# Editing a minibinder against fructose PTS transporter subunit IIA

The target is fructose PTS transporter subunit IIA from Actinomycetota.

Target sequence: MTELVTTELVDLDLAPTDRRAAVRSLAERLRVAGRVTDLERFLADVEDREAQMSTGLPGGIGIPHCRSEAVTVPTLAIGRSAQGVDFGADDGPARLIFLIAAPEGGAADHLTVLAALARRLMRAEFTKTLLNATDPAAVAAYVGAEVAS

Starting binder sequence: RKRYLRLLKIIFNFFDLDFEKNQKRLRRRFRRLRRREGLDVDDDDDDDDDEYDDYLDKVAYIFLIEHPDEFIEFIEELIAEQQ

Predicted structure:
């Protein structure tokens, strides 16, 4: 069983404040973990989606994403940014960034996970827990458990 | 503004689904769902109003939050119908 998110895919002190740099920083974690096989192809695919529709959500959340041939398994990288990164939300920059990556095939398999994450992102308790977290391993376990239920 | 509708549109985009093309089917599925719950669905809503996005935001909320299985089923149907 391949975990959706692991300790190494969580950055609680994401440094870049430029959107493309922030996404690249999280994507590098995916590449190191073997979840992304072609970093530049993946980044281009994420940018194509962002260009179609910016992915900022109210409440300081960004959900950059793509389906890509460069992705080996459905996976999630999580960044927390004290300064914030602009993903185009009406109410300001994102403090929590969820980089959502899926392989091209098996679209229906990804839907359950995406729907579960979407429901959690709208709950203040979920986002508050992530904003107050201090341990990347605990974040990975928490998010993995919440999305699996 | 319109946080659930925005999330719904992002999900549509993720799966290469045309939100505008599928709005009528979404509303029809929503009305069917409400009737199954025994709720009276008014077919004469305020379509002309600037508040139409508020209506769609409510539809998105009910699907995403209250009836995720119905939402998943609907999206799976749309994905299956694409070439």
């Amino acid at each position: 069983m391949t975990e959706l998110v692991t300790t190494e895919l969580v950055d609680l002190d994401l440094a870049p404040t430029d959107r493309r740099a922030a996404v690249r920083s999280l994507a590098e974690r995916l590449r190191v973990a073997g979840r992304v096989t072609d970093l530049e192809r993946f980044l281009a695919d994420v940018e194509d989606r962002e260009a179609q529709m910016s992915t900022g959500l109210p409440g300081g959340i960004g959900i950059p994403h793509c389906r890509s041939e460069a992705v080996t398994v459905p996976t999630l990288a999580i960044g927390r940014s004290a300064q914030g990164v602009d993903f185009g939300a009406d109410d300001g920059p994102a403090r929590l960034i969820f980089l959502i990556a899926a392989p091209e095939g098996g679209a229906a398999d990804h839907l359950t996970v995406l729907a579960a994450l979407a429901r959690r992102l709208m709950r203040a308790e979920f986002t508050k827990t992530l904003l107050n977290a201090t341990d990347p391993a605990a974040v990975a376990a928490y998010v993995g458990a919440e999305v699996a239920s | 503004r319109k946080r659930y509708l925005r999330l719904l549109k992002i999900i549509f985009n993720f799966f290469d689904l045309d939100f505008e093309k599928n709005q009528k089917r979404l509303r029809r599925r929503f009305r069917r769902l409400r009737r199954r719950e025994g709720l009276d669905v008014d077919d004469d809503d305020d379509d002309d109003d600037d508040e139409y996005d508020d209506y769609l935001d409510k539809v998105a909320y009910i699907f995403l939050i209250e009836h995720p299985d119905e939402f998943i089923e609907f999206i799976e149907e749309l994905i299956a119908e694409q070439q």

All structures and binding outcomes here are computed predictions, with no affinity measurements behind them.

## L7→F, N13→L and F14→Q

On binder helix 1, L7 rests against target L57, A118 and M122, N13 hydrogen-bonds to target R49 and Q52, and F14 lies among target H65, C66, R67 and L114.

The mutant is predicted to bind much more weakly. F7 reaches additional target residues and Q14 hydrogen-bonds to target H110, but the bonds to Q52 and R67 disappear. Losing them, along with the aromatic ring at 14, may outweigh the gains.

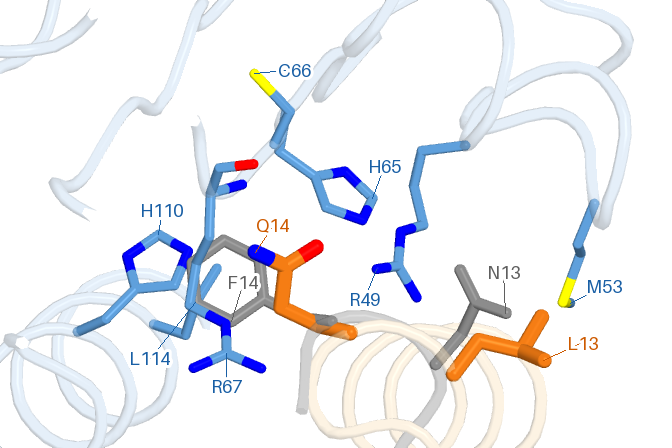
F14→Q and N13→L near target R49, H65 and R67, with old side chains gray, new ones orange and target residues blue. Each close-up shows one of several predicted models, with close polar atoms joined by dashes; a bond that most other predictions lack is treated as absent in the text.

## R6→N, F14→M, F15→M and L64→Q

Binder R6 hydrogen-bonds to target S54 and G56, F14 sits beside target H65, and F15 covers target A107, L111 and L114. On helix 3, L64 grazes target R119.

A much weaker binder is expected. N6 loses the hydrogen bonds, M14 loses its backbone bond to R67, and M15 shifts toward target H110. Flexible methionine may be a poor substitute for the ring at 14.

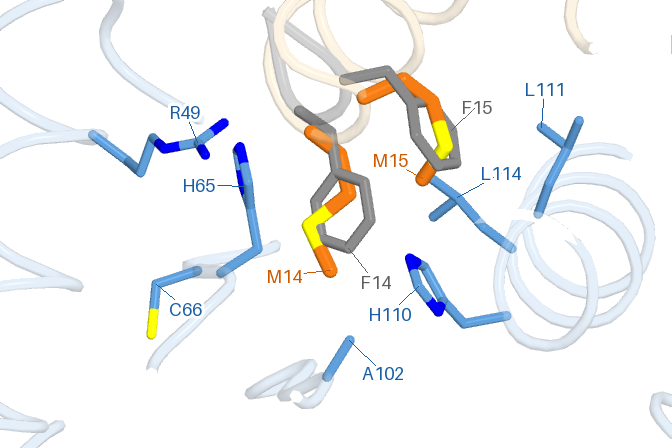
F14→M and F15→M beside target H65, H110, L111 and L114.

## R6→A, F15→L and F30→Y

Binder R6 bonds to the target's S54–G56 loop, and F15 meets target A107, L111 and L114. F30, on helix 2, has no lasting target contact.

This mutant is predicted to bind more tightly and becomes the parent sequence. A6 gives up the loop bonds, L15 retains A107 and L114, and binder N13 gains a hydrogen bond to target H65. The smaller leucine may let helix 1 settle better, although no edit is isolated.

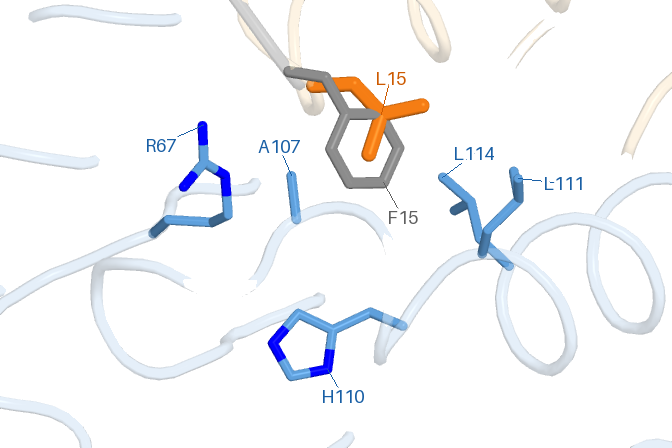
F15→L near target A107, L111 and L114.

## I10→V, I65→E and E76→M

Binder I10 fits against target T55, L57 and I63. I65 leans on target R119, and E76, on helix 4, brushes target L111.

Binding is predicted to be weaker. E65 forms a salt bridge with target R123 and M76 meets target A108 and L111, but V10 loses T55 and L57. Valine, one carbon shorter, probably underfills this site.

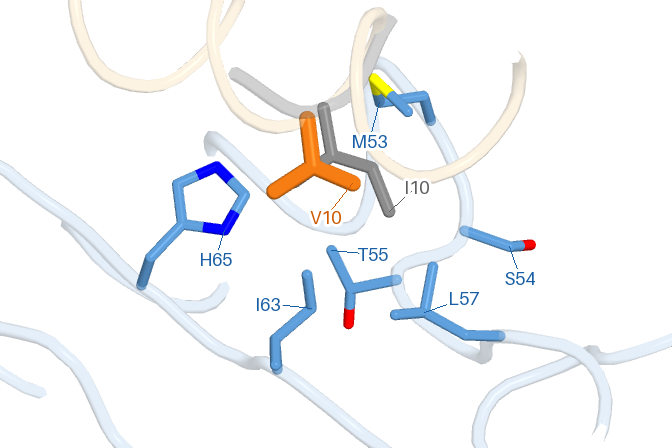
I10→V among target M53, T55, L57 and I63.

## R3→F, I10→L and I75→L

Binder R3 lies against target P58 and M122, hydrogen-bonding to the latter's backbone. I10 contacts target T55, L57 and I63, and I75 contacts target L111.

The result is expected to be a far weaker binder. Both leucines keep the old partners, while F3 adds L57 but loses the hydrogen bond. The contacts explain little of so large a drop; isoleucine's branching pattern may matter.

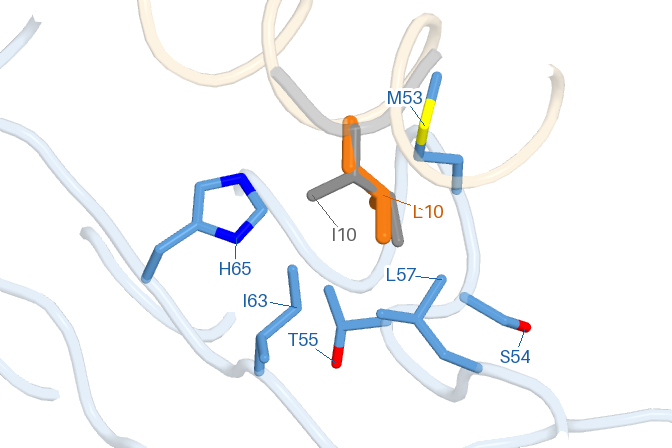
I10→L beside target M53, T55, L57 and I63.

## I11→T, F71→Y and I75→V

Binder I11 touches target L114, and I75 touches target L111. F71 makes no sustained contact with the target.

The mutant is predicted to bind far more weakly. T11 and V75 keep their partners, but binder F14 loses target C66, and L15 trades target A107 for L111. Smaller or more polar side chains may disturb the support behind the binding face.

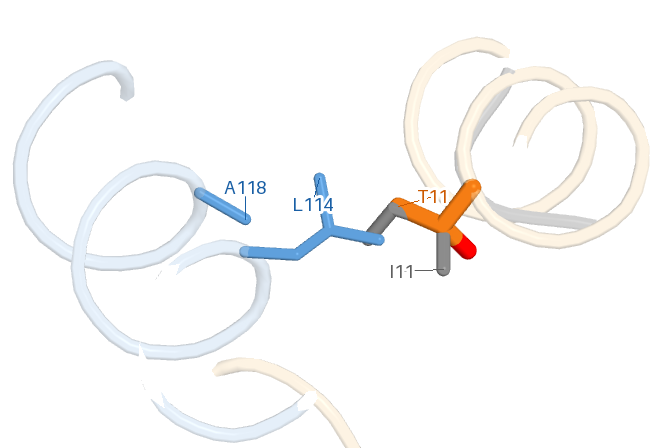
I11→T near target L114 and A118.

## R1→S, I10→V and E76→P

Binder R1 skims target P58, I10 meets target T55, L57 and I63, and E76 lies at the edge of target L111.

A weaker binder is expected. S1 settles against P58 and P76 against L111, but V10 retains only I63. Valine again seems too small, and proline, lacking a backbone NH, may also strain helix 4.

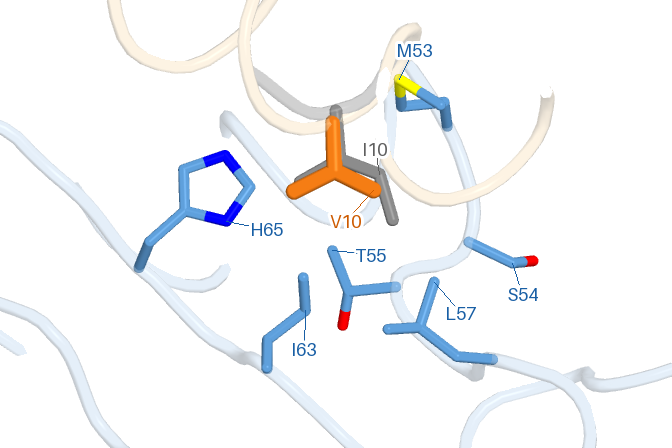
I10→V with target T55, L57 and I63.

## R1→S, F14→Y, L64→I and I65→D

Binder R1 is just within reach of target P58, and F14 lies among target H65, C66, R67, I100 and L114. L64 and I65 both contact target R119, the former through a backbone hydrogen bond.

Predicted to bind more tightly, this mutant becomes the parent sequence, keeping A6, L15 and Y30. Y14 preserves the ring's contacts and adds a hydrogen bond to target H110. D65 forms a salt bridge with target R123 and a backbone bond to R119, I64 meets target A118 and R119, and S1 rests on P58.

The added hydroxyl and the complementary charge are plausible contributors. Neither is isolated, and an R123 salt bridge also appeared in the E65 mutant, which is predicted to bind more weakly.

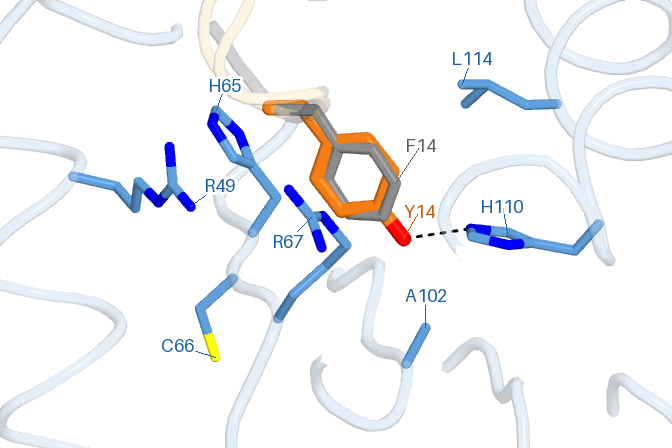
F14→Y among target H65, C66, R67, H110 and L114.

## A6→R, I72→V and A80→E

Binder A6 grazes target L57, and I72 spans target L111, T112 and A115. A80 has no persistent target partner.

The mutant is predicted to bind about as tightly as the parent sequence, which is retained. R6 restores the hydrogen bonds to target S54 and G56, while V72 keeps only L111. Either these changes offset each other or neither matters much.

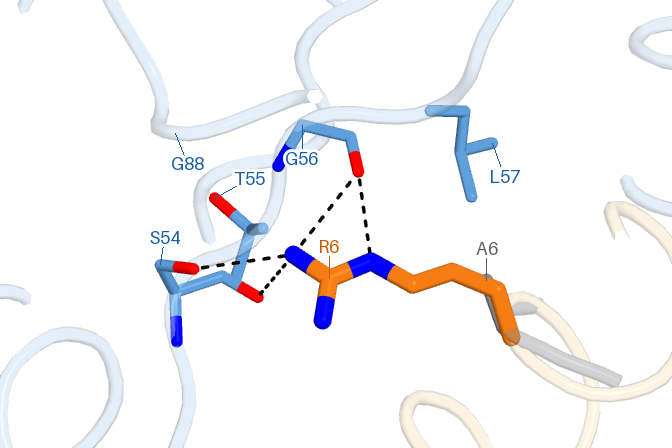
A6→R beside target S54, G56 and L57.

## L7→V, L15→A and I64→W

Binder L7 contacts target L57, A118 and M122. L15 touches target L114 and makes a backbone bond to target R67, while I64 meets target A118 and R119.

Much weaker binding is predicted. V7 loses A118, A15 loses both its interactions, and binder Y14 slips away from target C66 and I100. W64 adds target A115, which apparently cannot compensate for the reduced packing along helix 1.

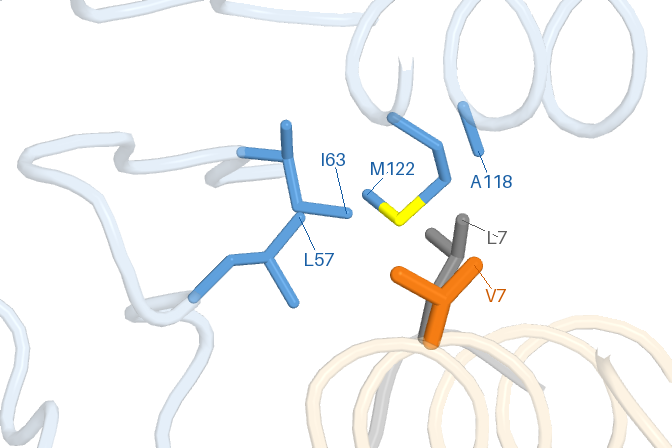
L7→V near target L57, A118 and M122.

## N13→H, Y14→W and L15→M

Binder N13 hydrogen-bonds to target R49 and Q52, Y14 to target R67 and H110, and L15 to R67.

This is expected to be a much weaker binder. H13 keeps its bonds, but W14 loses H110 and target C66, and M15 loses R67. Tryptophan's double ring may be too broad for a site that accommodates tyrosine.

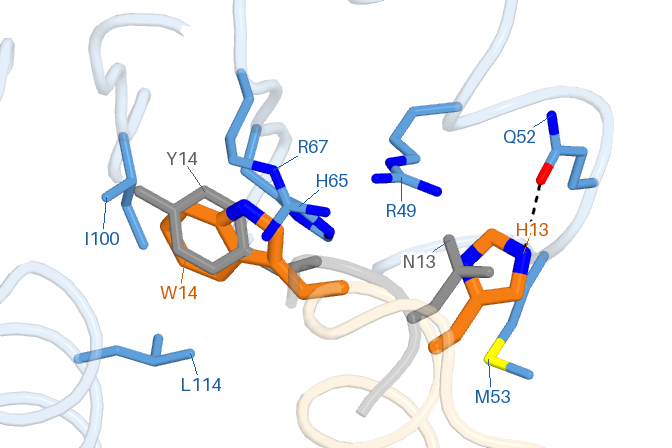
Y14→W and N13→H near target R49, Q52, H65 and R67.

## R3→S, K9→M and N13→M

Binder R3 lies against target P58 and M122. K9 and N13 both touch target M53, and N13 also bonds to target R49 and Q52.

The mutant is predicted to bind much more weakly, and its placement on the target is too uncertain to assign contacts. Serine's short reach and methionine's inability to replace the asparagine amide are possible causes.

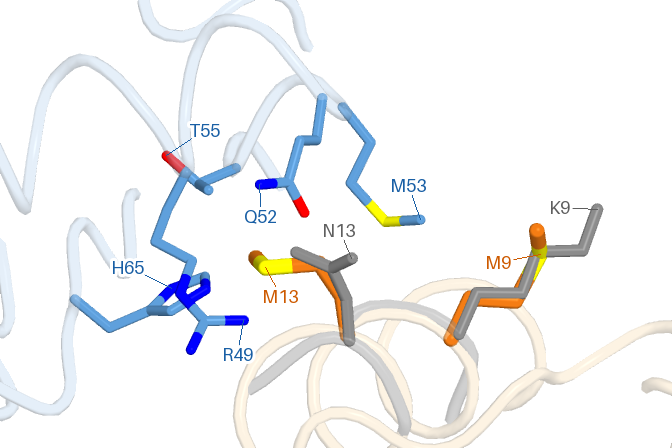
N13→M and K9→M, overlaid on the parent sequence's pose, near target R49, Q52 and M53.

## P68→E, E76→Q and I79→T

Along binder helix 4, P68 brushes target R119, E76 brushes target L111, and I79 rests on target A107 and A108.

Predicted binding is essentially unchanged, and the parent sequence stays. E68 gains a salt bridge with R119 and contact with target A115, Q76 remains peripheral, and T79 disengages. A gain at one end of the helix may balance a loss at the other.

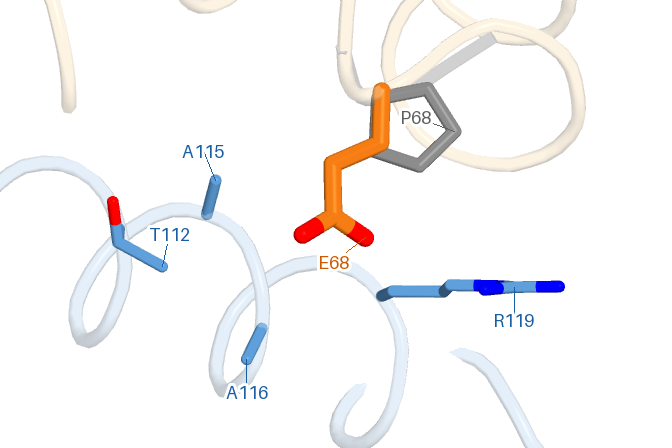
P68→E beside target A115 and R119.

## D47→V, D65→I and I72→A

Binder D47 sits in a loop without stable target contacts. D65 pairs with target R123 and bonds to target R119, while I72 covers target L111, T112 and A115.

A far weaker binder is expected. I65 touches R119 but loses both polar interactions, A72 hardly reaches L111, and binder I64 loses its contacts. Helices 3 and 4 probably both lose their grip.

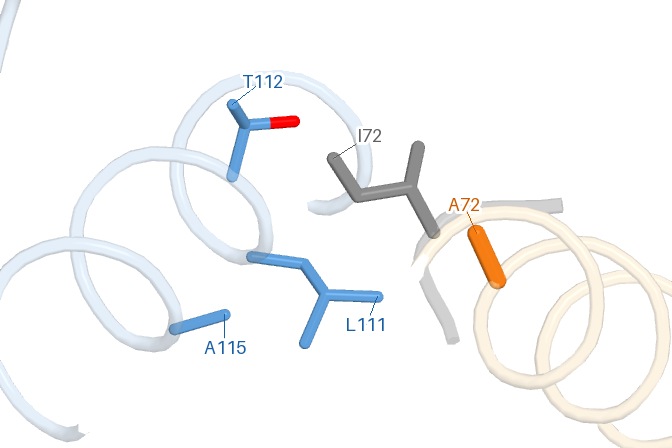
I72→A facing target L111, T112 and A115.

## Y4→V, L7→K, I72→L and E76→M

Binder Y4 touches target M122, as does L7, which also meets target L57 and A118. I72 spans target L111, T112 and A115, and E76 skims L111.

The mutant is predicted to bind far more weakly, with no reliable binding arrangement emerging. Lysine at 7 is a likely liability, since it would put a charge against a nonpolar patch, but the other edits may contribute.

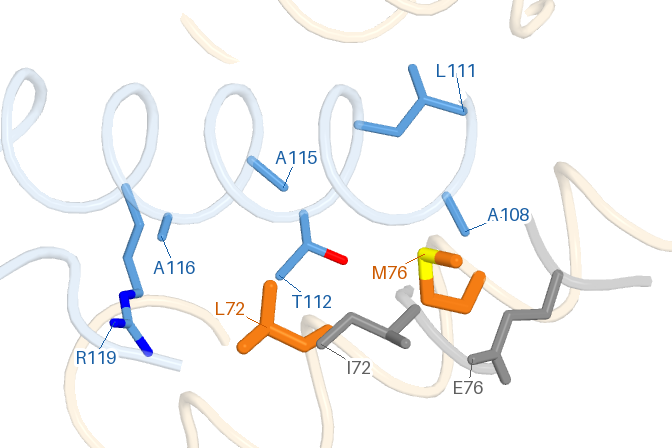
I72→L and E76→M near target A108, L111, T112 and A115.

## S1→T, L7→V, I11→V and D16→E

Binder S1 contacts target P58, L7 meets target L57, A118 and M122, and I11 lightly touches target L114 and A118. D16, just beyond helix 1, forms salt bridges with target R49 and R67.

Binding is predicted to be much weaker. V7 keeps its partners and V11 meets L114, but E16 bridges only to R49. Binder N13 also loses its bond to target Q52, and L15 its bond to R67. The longer acid may upset this polar network, and the valines may fit less snugly.

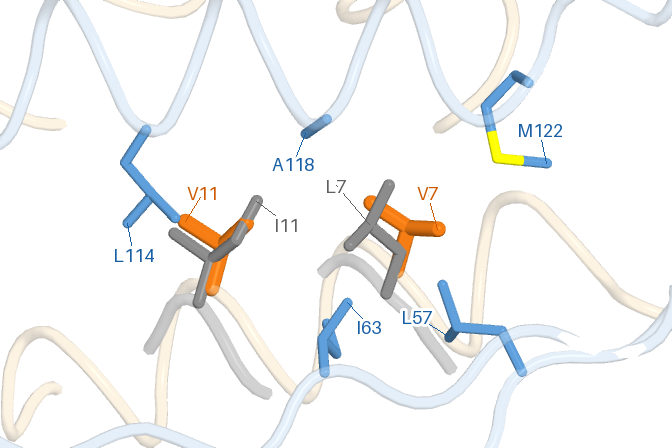
L7→V and I11→V near target L57, L114, A118 and M122.

## L5→R, I10→L, Y14→F and L15→Y

Binder L5 has no regular target contact, and I10 meets target T55, L57 and I63. Y14 hydrogen-bonds to target H110, and L15 to target R67.

The mutant is expected to be a weaker binder. L10 adds target M53, F14 loses H110, and Y15 bonds to H110 and the backbone of target L111 while losing the R67 bond. Reaching H110 from position 15 may be less useful than reaching it from 14.

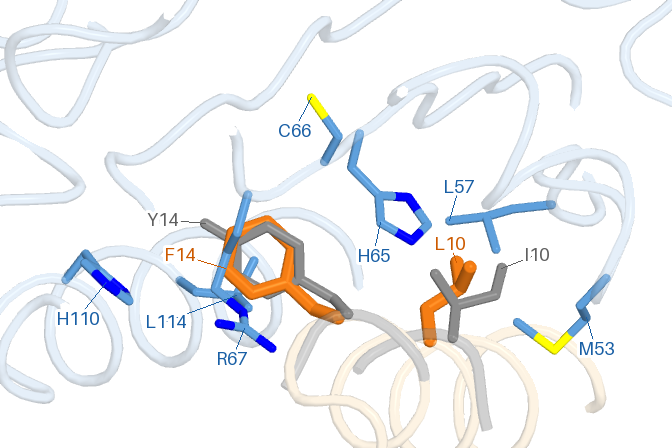
Y14→F and I10→L near target L57, H65, R67 and H110.

## N13→H, Y14→F and L33→I

Binder N13 bonds to target R49 and Q52, and Y14 to target R67 and H110. L33, on helix 2, makes no consistent target contact.

This mutant is predicted to bind more weakly. H13 preserves its bonds, but F14 loses H110 and binder L15 loses its bond to R67. Both mutants that restore phenylalanine at 14 fall behind, suggesting that the hydroxyl helps, though other edits accompany it each time.

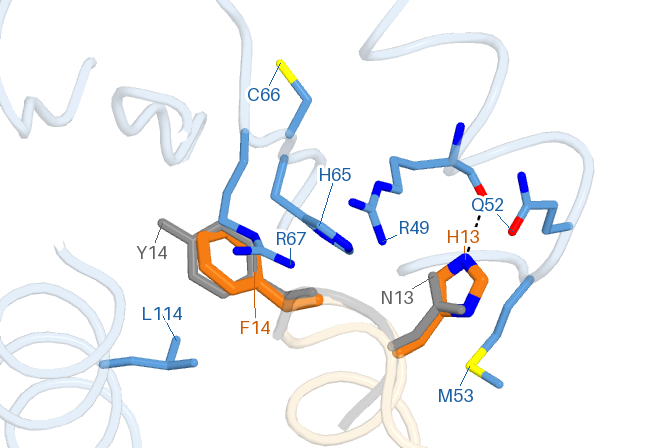
Y14→F and N13→H near target R49, Q52, H65 and R67.

## The final design and what the target wants

The best design carries R1→S, R6→A, F14→Y, F15→L, F30→Y, L64→I and I65→D. It is predicted to bind more tightly than the starting binder, with a confidently modelled interface.

Final binder sequence: SKRYLALLKIIFNYLDLDFEKNQKRLRRRYRRLRRREGLDVDDDDDDDDDEYDDYLDKVAYIFIDEHPDEFIEFIEELIAEQQ

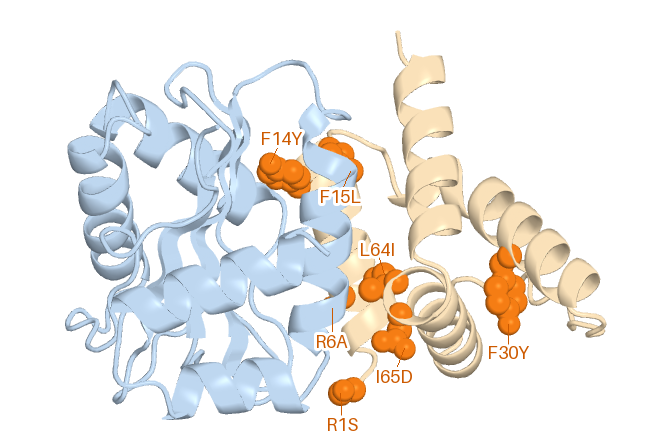
The final complex, with the target pale blue, the binder pale orange and side chains that differ from the start as orange spheres.

Because edits come in groups, individual preferences remain inferences. Binder helix 1 carries much of the interface. The predictions favor leucine at 7 against target L57, A118 and M122, and isoleucine at 10 against target T55, L57 and I63. They favor tyrosine at 14, with its ring beside target H65 and its hydroxyl available to target H110. Around it, binder N13, L15 and D16 engage target R49, Q52 and R67, with L15 also covering target L114.

On helices 3 and 4, the predictions favor isoleucine at 64, aspartate at 65 near target R119 and R123, and branched nonpolar residues at 72 and 75 against target L111. Binder positions 6, 68 and 79 appear more tolerant.

The predictions argue against resizing or charging position 7, substituting valine or leucine at 10, replacing N13, putting a nonaromatic or oversized residue at 14, lengthening D16, and trimming 15 or 72 to alanine.